Designing a nanobody against an EthD family reductase

The surface this nanobody covers is mostly helical, formed by two stretches of a bacterial EthD family reductase that lie far apart in sequence. It mixes nonpolar side chains with acidic and basic ones.

Target sequence: MVKIVWLLKKADHLTDEQFKNWWLESHVPVARTAPGLRKYVVNFGRPDSFAGKPTFDCEWDGVAEQWFESDEALNAAYSRQVSSEIRADTMAHVARLERLIVEELEIPII

Starting nanobody: QVQLQESGGGLVQPGGSLRLSCAASGYTGNTIGSNWVRQAPGEGREWVSGILRANGRKYYADSVKGRFTIARDNVKNTLYLLMDSLKSDDTAVYYCARLVPDYSRGRLYLYWGQGTQVTVSS

Predicted complex (target, then binder):
């Protein structure tokens, strides 16, 4: 099982609501069909509620987490470029897109 | 209460064509994606094609690109799959499926039809 994390900055012309709607209704229905994808979680940034004083401007609007069955499945899904249309649609709605392939360790909690 | 019923399957020779239909009865306005999925004997389910509500975009699995065409008739509330240049590897039960959000649970769900058999055999 291989995990990849995506960091997304919404395009400047979008509201938060427009970005969320695009992601859930236009992107996810296509992205979820990638071969070898086993789990997919979408995380929307929300305001940090620390009272009275912002401590950071978060540059990211969302985080996607995807689990593939193997490195081969991950490479096949992305090297085949599921569709140039899919990538073009993403770049029309996302100002920056970064990815990190990660080693996931689950820490037990009591 | 939406019911999905596929039809148009059958036996066809390699190189042949079929058109599958999926008739929906009831409300489909909460559907964000309409899909065809197939399952060959002894295999897992394989996504085949989809069409988005938001923008009408059509997308296809690599195994069927150039041979299959998805279409939707909003007046008849019917989803189609036109299958050309059929191969033995296309033999499967074909299902239509609706992708539906449940925002209160933070989840998306698939709702399935009953399936129609396609057999490609010489």
């Amino acid at each position: 099982m291989v995990k990849i994390v995506w960091l997304l900055k919404k395009a400047d012309h979008l509201t938060d609501e427009q970005f969320k709607n695009w992601w859930l209704e236009s992107h996810v229905p296509v992205a979820r069909t990638a071969p070898g994808l086993r789990k997919y979680v979408v995380n929307f940034g929300r305001p940090d509620s620390f009272a009275g004083k912002p401590t950071f401007d978060c540059e990211w609007d969302g985080v996607a987490e995807q689990w593939f069955e193997s490195d081969e499945a991950l490479n096949a899904a992305y090297s085949r470029q599921v569709s140039s249309e899919i990538r073009a649609d993403t770049m029309a709605h996302v100002a920056r897109l970064e990815r990190l392939i990660v080693e996931e360790l689950e820490i037990p909690i009591i | 209460q939406v019911q999905l019923q596929e039809s148009g399957g059958g036996l066809v020779q390699p190189g042949g064509s079929l058109r599958l239909s999926c008739a929906a009865s009831g409300y489909t306005g909460n559907t964000i994606g309409s899909n065809w999925v197939r399952q060959a004997p002894g295999e897992g389910r394989e996504w085949v094609s989809g069409i988005l509500r938001a923008n009408g975009r059509k997308y296809y699995a690599d195994s069927v690109k150039g041979r299959f065409t998805i279409a939707r008739d909003n007046v008849k509330n019917t989803l189609y799959l036109l299958m050309d240049s059929l191969k033995s590897d296309d033999t499967a039960v074909y299902y239509c499926a609706r992708l539906v959000p449940d925002y209160s649970r933070g989840r998306l769900y698939l709702y399935w039809g009953q399936g129609t058999q396609v057999t490609v055999s010489s």

Residues are numbered sequentially along each chain, without an antibody numbering scheme. At the start, all three of the binder's variable loops (CDR1, CDR2 and CDR3) touch the target, as do its framework residues Trp47 and Asp62. Every structure and binding outcome here is computed, not measured. Each step applies an edit to the incumbent, the best design so far, and compares the result with it.

1. After Leu99Tyr in CDR3, how well does the nanobody bind? Prediction: probably far less well than before, so Leu99 stays. The leucine rests against target Pro29 and Arg32, whereas the tyrosine variant cannot be placed reliably on the target. A large ring with a hydroxyl at its tip may fit poorly where a smaller, nonpolar side chain sits.

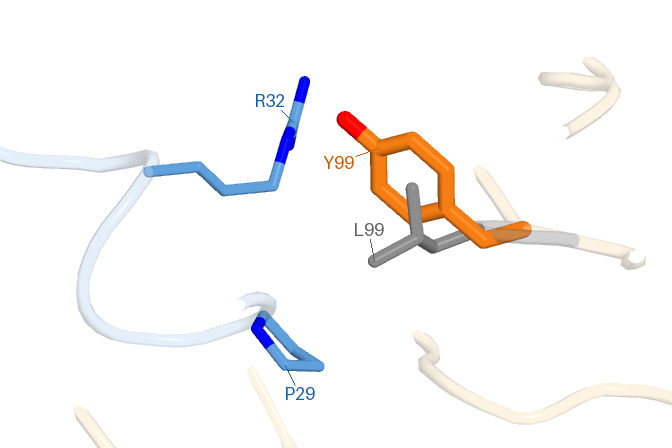
Leu99Tyr laid onto the earlier design's pose, with the old side chain in gray, the new one in orange, and target Pro29 and Arg32 in blue. Each close-up shows one of several predicted models, with close polar atoms joined by dashes; the text goes by what most predictions agree on, which may be fewer bonds.

2. Does Leu110Ile in CDR3 reduce the binder's affinity for the target? Prediction: yes, it is expected to fall sharply, and the edit is dropped. Leu110 lies against target Arg32, but with isoleucine no dependable binding arrangement emerges. The two side chains have the same size and differ in where they branch, so shape may matter, though the contacts do not explain so large a loss.

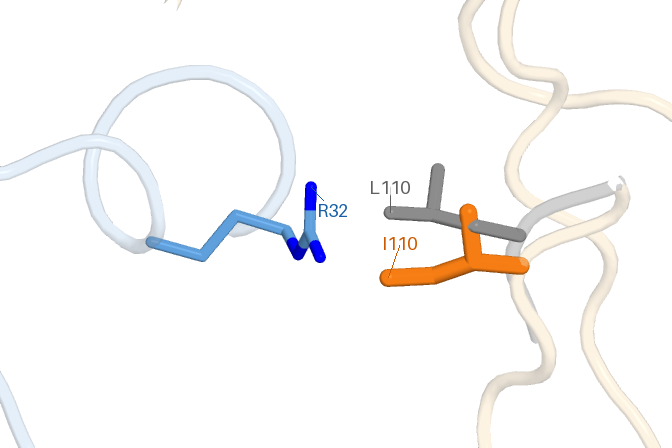
Leu110Ile beside target Arg32.

3. Does Ala54Val in CDR2 make the nanobody less effective at binding? Prediction: no, more effective, and this variant becomes the incumbent. Alanine sits against target Glu25, while valine only grazes Glu25 and Ser26. Valine adds nonpolar bulk, but these faint contacts leave the gain unexplained.

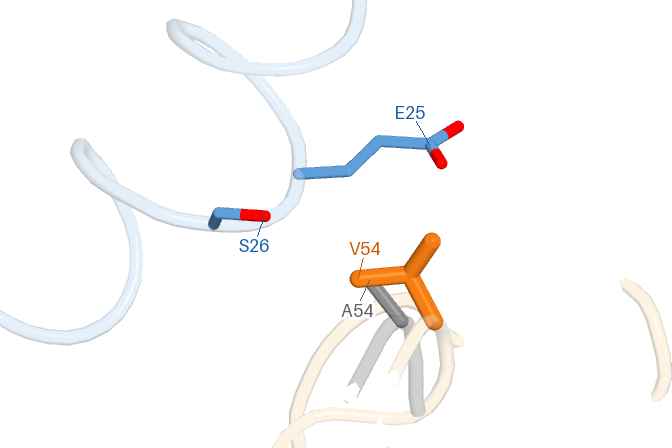
Ala54Val with target Glu25 and Ser26.

4. With Leu99Glu in CDR3, how well does the design bind? Prediction: probably much less well, so leucine remains. Glutamate keeps the contacts with target Pro29 and Arg32 and even adds a salt bridge, a pairing of opposite charges, with Arg32. One inference is that drawing a charged group out of water and placing it beside the proline costs more than the bridge repays.

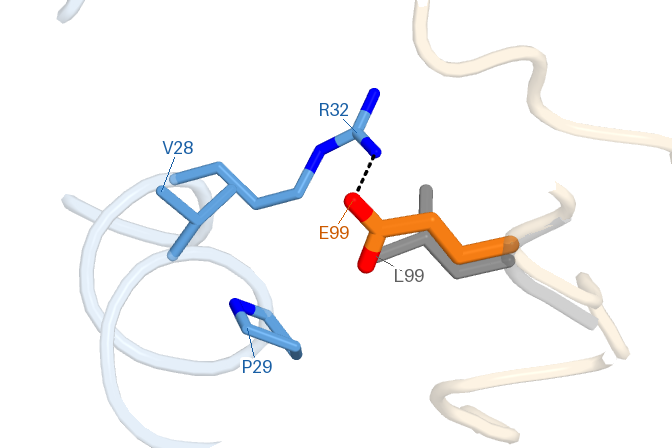
Leu99Glu with target Val28, Pro29 and Arg32.

5. Does Tyr59Leu in CDR2 lower affinity? Prediction: yes, computed affinity drops steeply, and the incumbent stands. Tyr59 touches target Val30 and Val82, linking both stretches of the site, while the leucine variant has no trustworthy placement. Leucine is hydrophobic too, but it may lack the reach and flat face needed to span those valines.

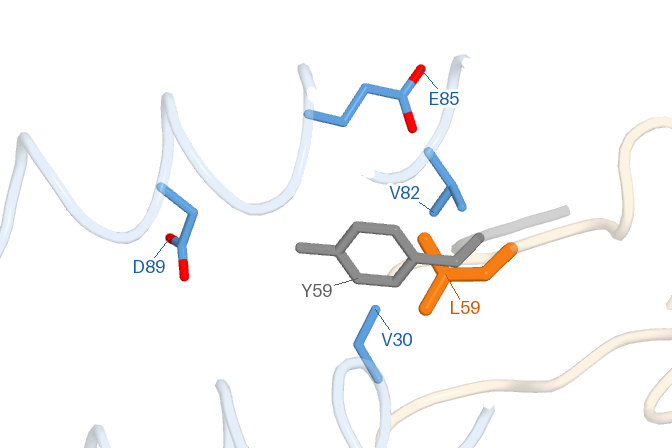
Tyr59Leu with target Val30, Val82, Glu85 and Asp89.

6. Does Leu52Lys in CDR2 render the binder less effective? Prediction: yes, far less effective, so the edit is discarded. Leu52 nestles against target Ser26 and Pro29, and with lysine the model finds no convincing complex. A flexible, positively charged side chain is probably a poor partner for the proline's nonpolar ring.

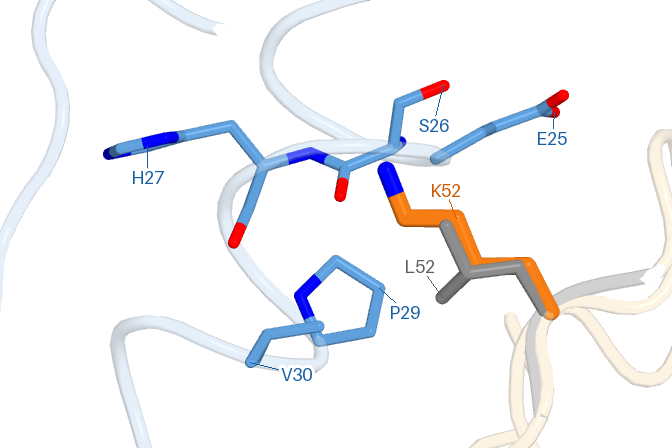
Leu52Lys laid onto the earlier design's pose, with target Glu25, Ser26, His27, Pro29 and Val30.

7. After Leu52Ile at the same position, how well does the nanobody bind? Prediction: probably better than before, and Ile52 joins Val54 in the incumbent. Where leucine meets target Ser26 and Pro29, isoleucine keeps only the Pro29 contact. It stays nonpolar, and its branch near the backbone may fit the proline more snugly. Touching more residues does not necessarily make a better design.

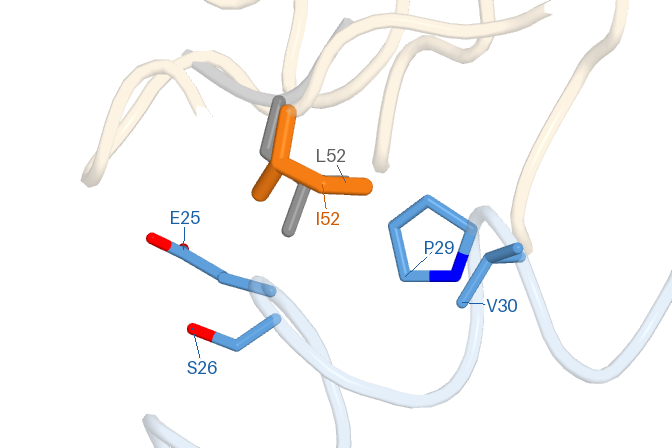
Leu52Ile with target Glu25, Ser26, Pro29 and Val30.

8. Does Leu108Val in CDR3 weaken affinity for the target? Prediction: yes, by a wide margin, so Leu108 is retained. Leucine just brushes target Val28, and the shorter valine just brushes target Leu24. Such light contacts do not account for the loss, although the leucine might help support the loop's shape.

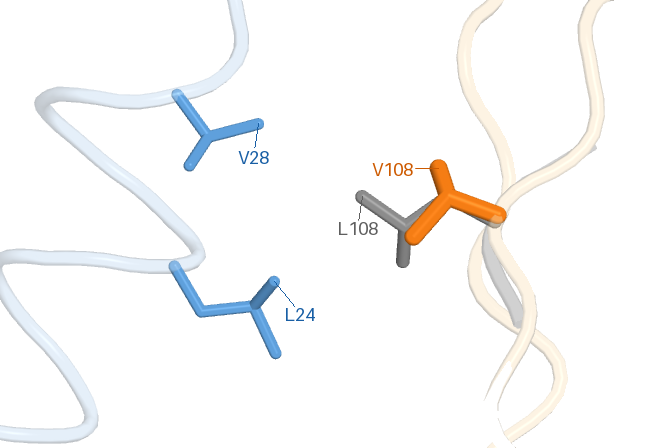
Leu108Val with target Leu24 and Val28.

9. Does Leu110Asp in CDR3 leave the nanobody less able to bind? Prediction: no, it is expected to bind better, and Asp110 is carried forward. Leucine's packing against target Arg32 gives way to a salt bridge with the same residue. Elsewhere, binder Trp47 loses a contact with target Val30. The charge pairing plausibly outweighs that loss, and comparison with Leu99Glu suggests that it matters which position offers Arg32 an acid.

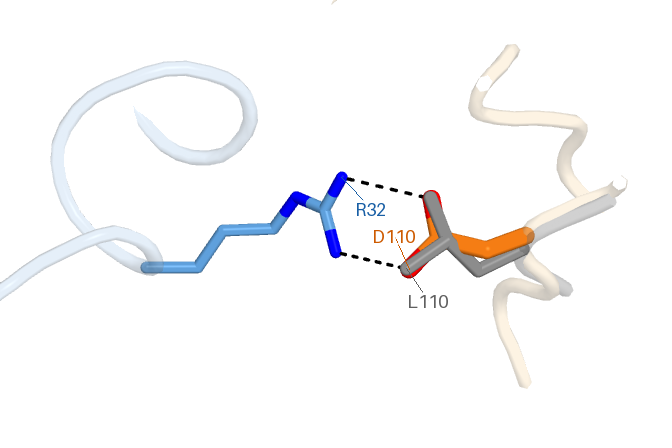
Leu110Asp beside target Arg32.

10. When Tyr59Leu is made in CDR2 of this newer incumbent, how well does it bind? Prediction: probably far less well, so tyrosine stays. Tyr59 contacts target Val30, Val82 and Glu85, whereas leucine meets Glu85 and Ile86 and the whole binder shifts. Binder Ile32 and Ile52 both leave target Pro29, which binder Asn35 now touches, and binder Trp47 trades target Thr33 for Val30 and Ile86. The tyrosine appears to set the nanobody's position, and the new contacts do not seem to make up for the old.

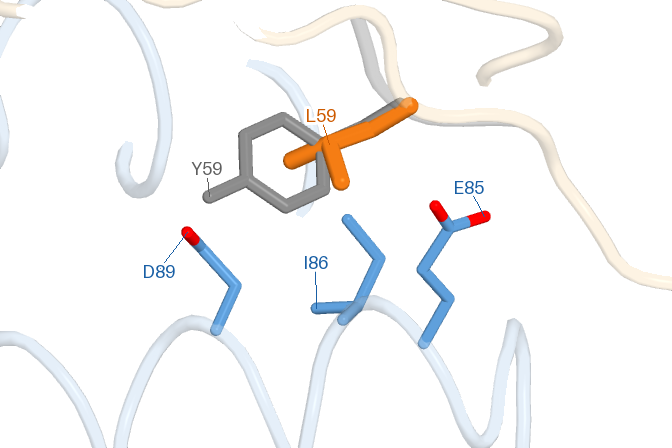
Tyr59Leu with the old binder laid onto the new pose, showing target Glu85, Ile86 and Asp89.

11. Does Val54Ser in CDR2 reduce affinity? Prediction: no, modelled affinity is about unchanged, and the incumbent keeps valine. In this design Val54 rests against target Glu25, while serine instead forms a hydrogen bond with target Ser26. A small polar interaction apparently substitutes for a small packing one.

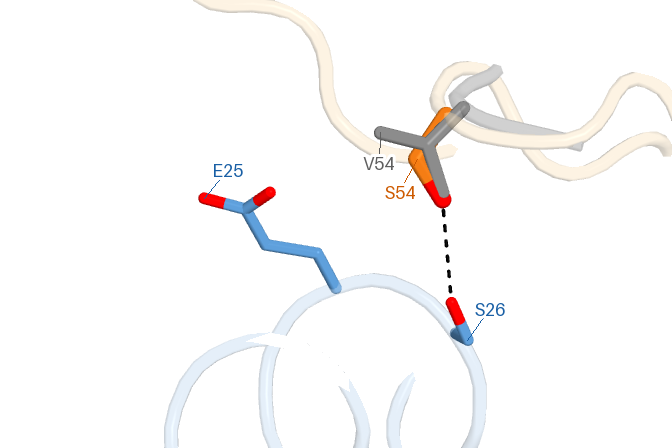
Val54Ser with target Glu25 and Ser26.

12. Does Asp110Glu in CDR3 make the binder less effective? Prediction: no, about equally effective, so Asp110 remains. Both acids form a salt bridge with target Arg32. Glutamate is one carbon longer, a difference that the long, flexible arginine can probably accommodate.

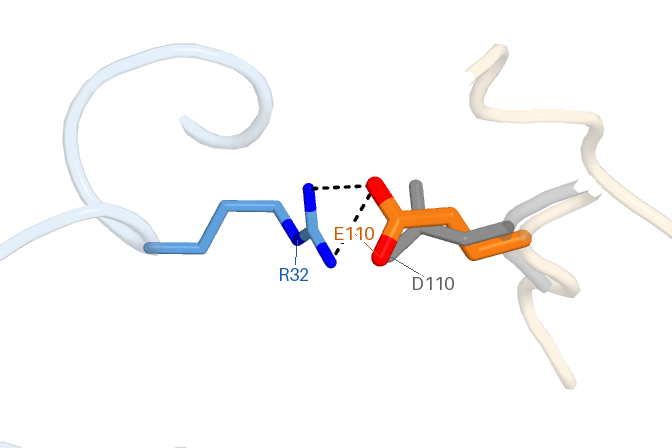
Asp110Glu beside target Arg32.

13. After Asp110Trp at the same position, how well does the design bind? Prediction: probably much worse than before, and the edit is set aside. Tryptophan removes the charge that pairs with target Arg32, and the variant's place on the target becomes uncertain. Aromatic rings can stack against arginine, but this one may be too bulky for the position.

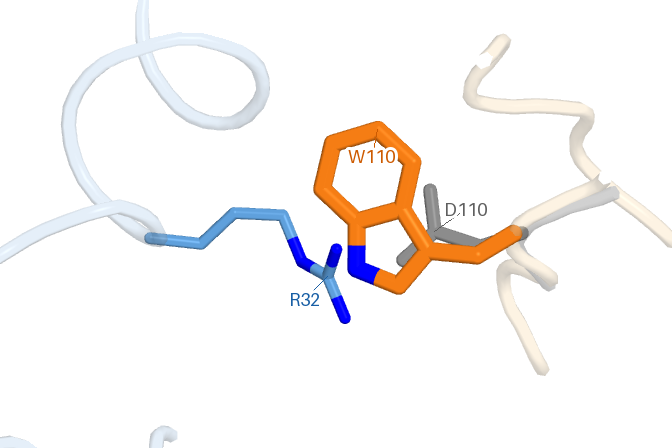
Asp110Trp beside target Arg32.

14. Does Tyr103Arg in CDR3 cost the binder affinity? Prediction: no, it is expected to stay about level, and Tyr103 is kept. Tyrosine lies against target Leu24 and hydrogen-bonds to target Glu25, while arginine only skims Leu24 and makes no salt bridge with the glutamate. This suggests that the tyrosine's contacts contribute little on balance.

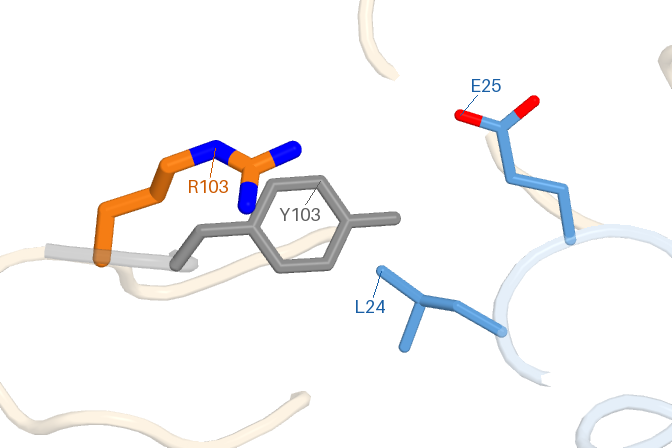
Tyr103Arg with target Leu24 and Glu25.

15. Does Val54Leu in CDR2 render the nanobody less effective at binding? Prediction: no, roughly as effective, which leaves valine in place. Valine's contact with target Glu25 is replaced by glancing touches on Asn21, Glu25 and Ser26. The position seems to have room for a larger side chain without offering it much to hold.

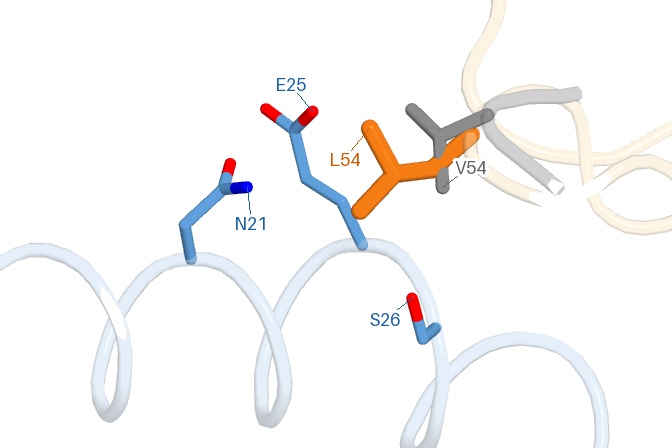
Val54Leu with target Asn21, Glu25 and Ser26.

16. With Tyr59Gln in CDR2, how well does the nanobody bind? Prediction: probably far less well, so the incumbent is unchanged. Glutamine touches target Ile86 in place of tyrosine's Val30, Val82 and Glu85. Binder Ile32 also comes off target Pro29, and binder Asp62 loses both its contact with target Arg80 and its hydrogen bond to the backbone of target Gln81. As with leucine, the effects spread beyond the edit, supporting the idea that the ring steadies the wider interface.

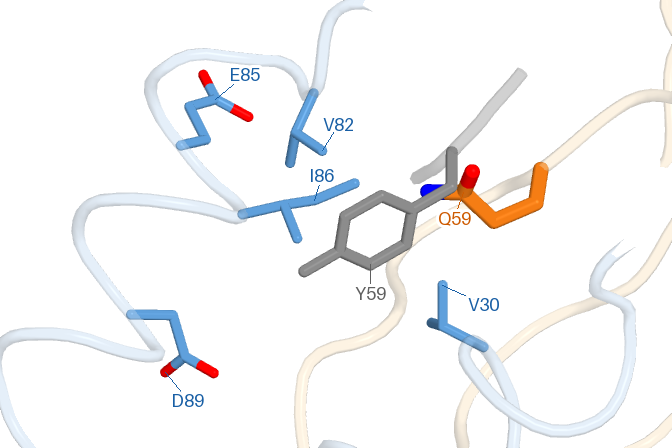
Tyr59Gln with target Val30, Val82, Glu85, Ile86 and Asp89.

17. Does Val54Pro in CDR2 lower affinity for the target? Prediction: yes, greatly, and valine is retained. Valine sits against target Glu25, but proline makes no lasting contact with the target, although binder Trp47 gains one with target Val30. Since serine and leucine are tolerated here, the likely cause is proline's ring, which restricts the backbone, removes its amide hydrogen and may distort the loop.

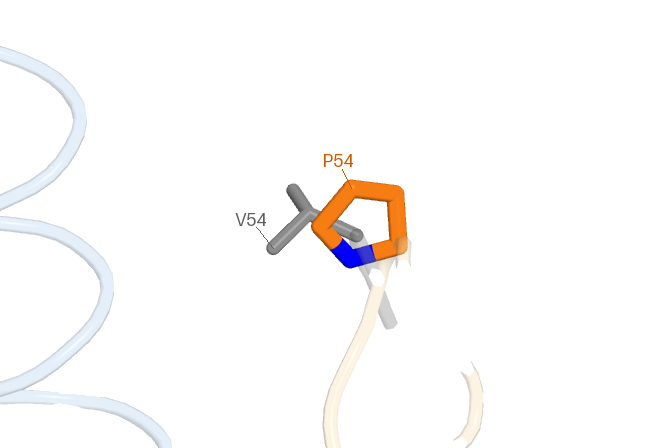
Val54Pro with the old binder laid onto the new pose and no target residue near enough to draw.

The best design overall is the incumbent from step 9, Leu52Ile/Ala54Val/Leu110Asp. It is predicted to bind far better than the starting nanobody, and its interface is modelled with confidence.

Final nanobody: QVQLQESGGGLVQPGGSLRLSCAASGYTGNTIGSNWVRQAPGEGREWVSGIIRVNGRKYYADSVKGRFTIARDNVKNTLYLLMDSLKSDDTAVYYCARLVPDYSRGRLYDYWGQGTQVTVSS

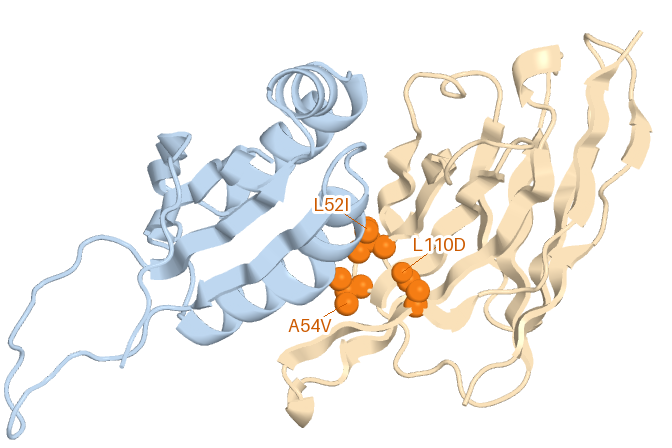
The whole final complex, with the target in pale blue, the binder in pale orange and the side chains of Leu52Ile/Ala54Val/Leu110Asp as orange spheres.

Against this target, the predictions favor well-fitted packing around target Pro29 and Val30, together with carefully placed charge. Binder position 59 does best with tyrosine, which spans both stretches of the site. Positions 52 and 99, which meet target Pro29, favor medium-sized nonpolar side chains, isoleucine and leucine respectively. Position 110 favors an acid, aspartate or glutamate, to pair with target Arg32. There is more freedom at position 54, where valine, serine and leucine fare alike, and at 103, where arginine can stand in for tyrosine.

The final model also places binder Ile32 against target Glu25 and Pro29, and binder Trp47 against target Thr33 and Val82. Binder Asp62 hydrogen-bonds to the target backbone at Gln81 and Val82, while binder Arg57 and Lys65 pair with target Asp89 and Glu85 respectively. No step edits these positions, so their individual importance is untested.

The predictions argue against leucine or glutamine at binder position 59, lysine at 52, glutamate or tyrosine at 99, proline at 54, and isoleucine or tryptophan at 110. They also favor keeping Leu108 over the shorter valine, however slight its contact with the target appears.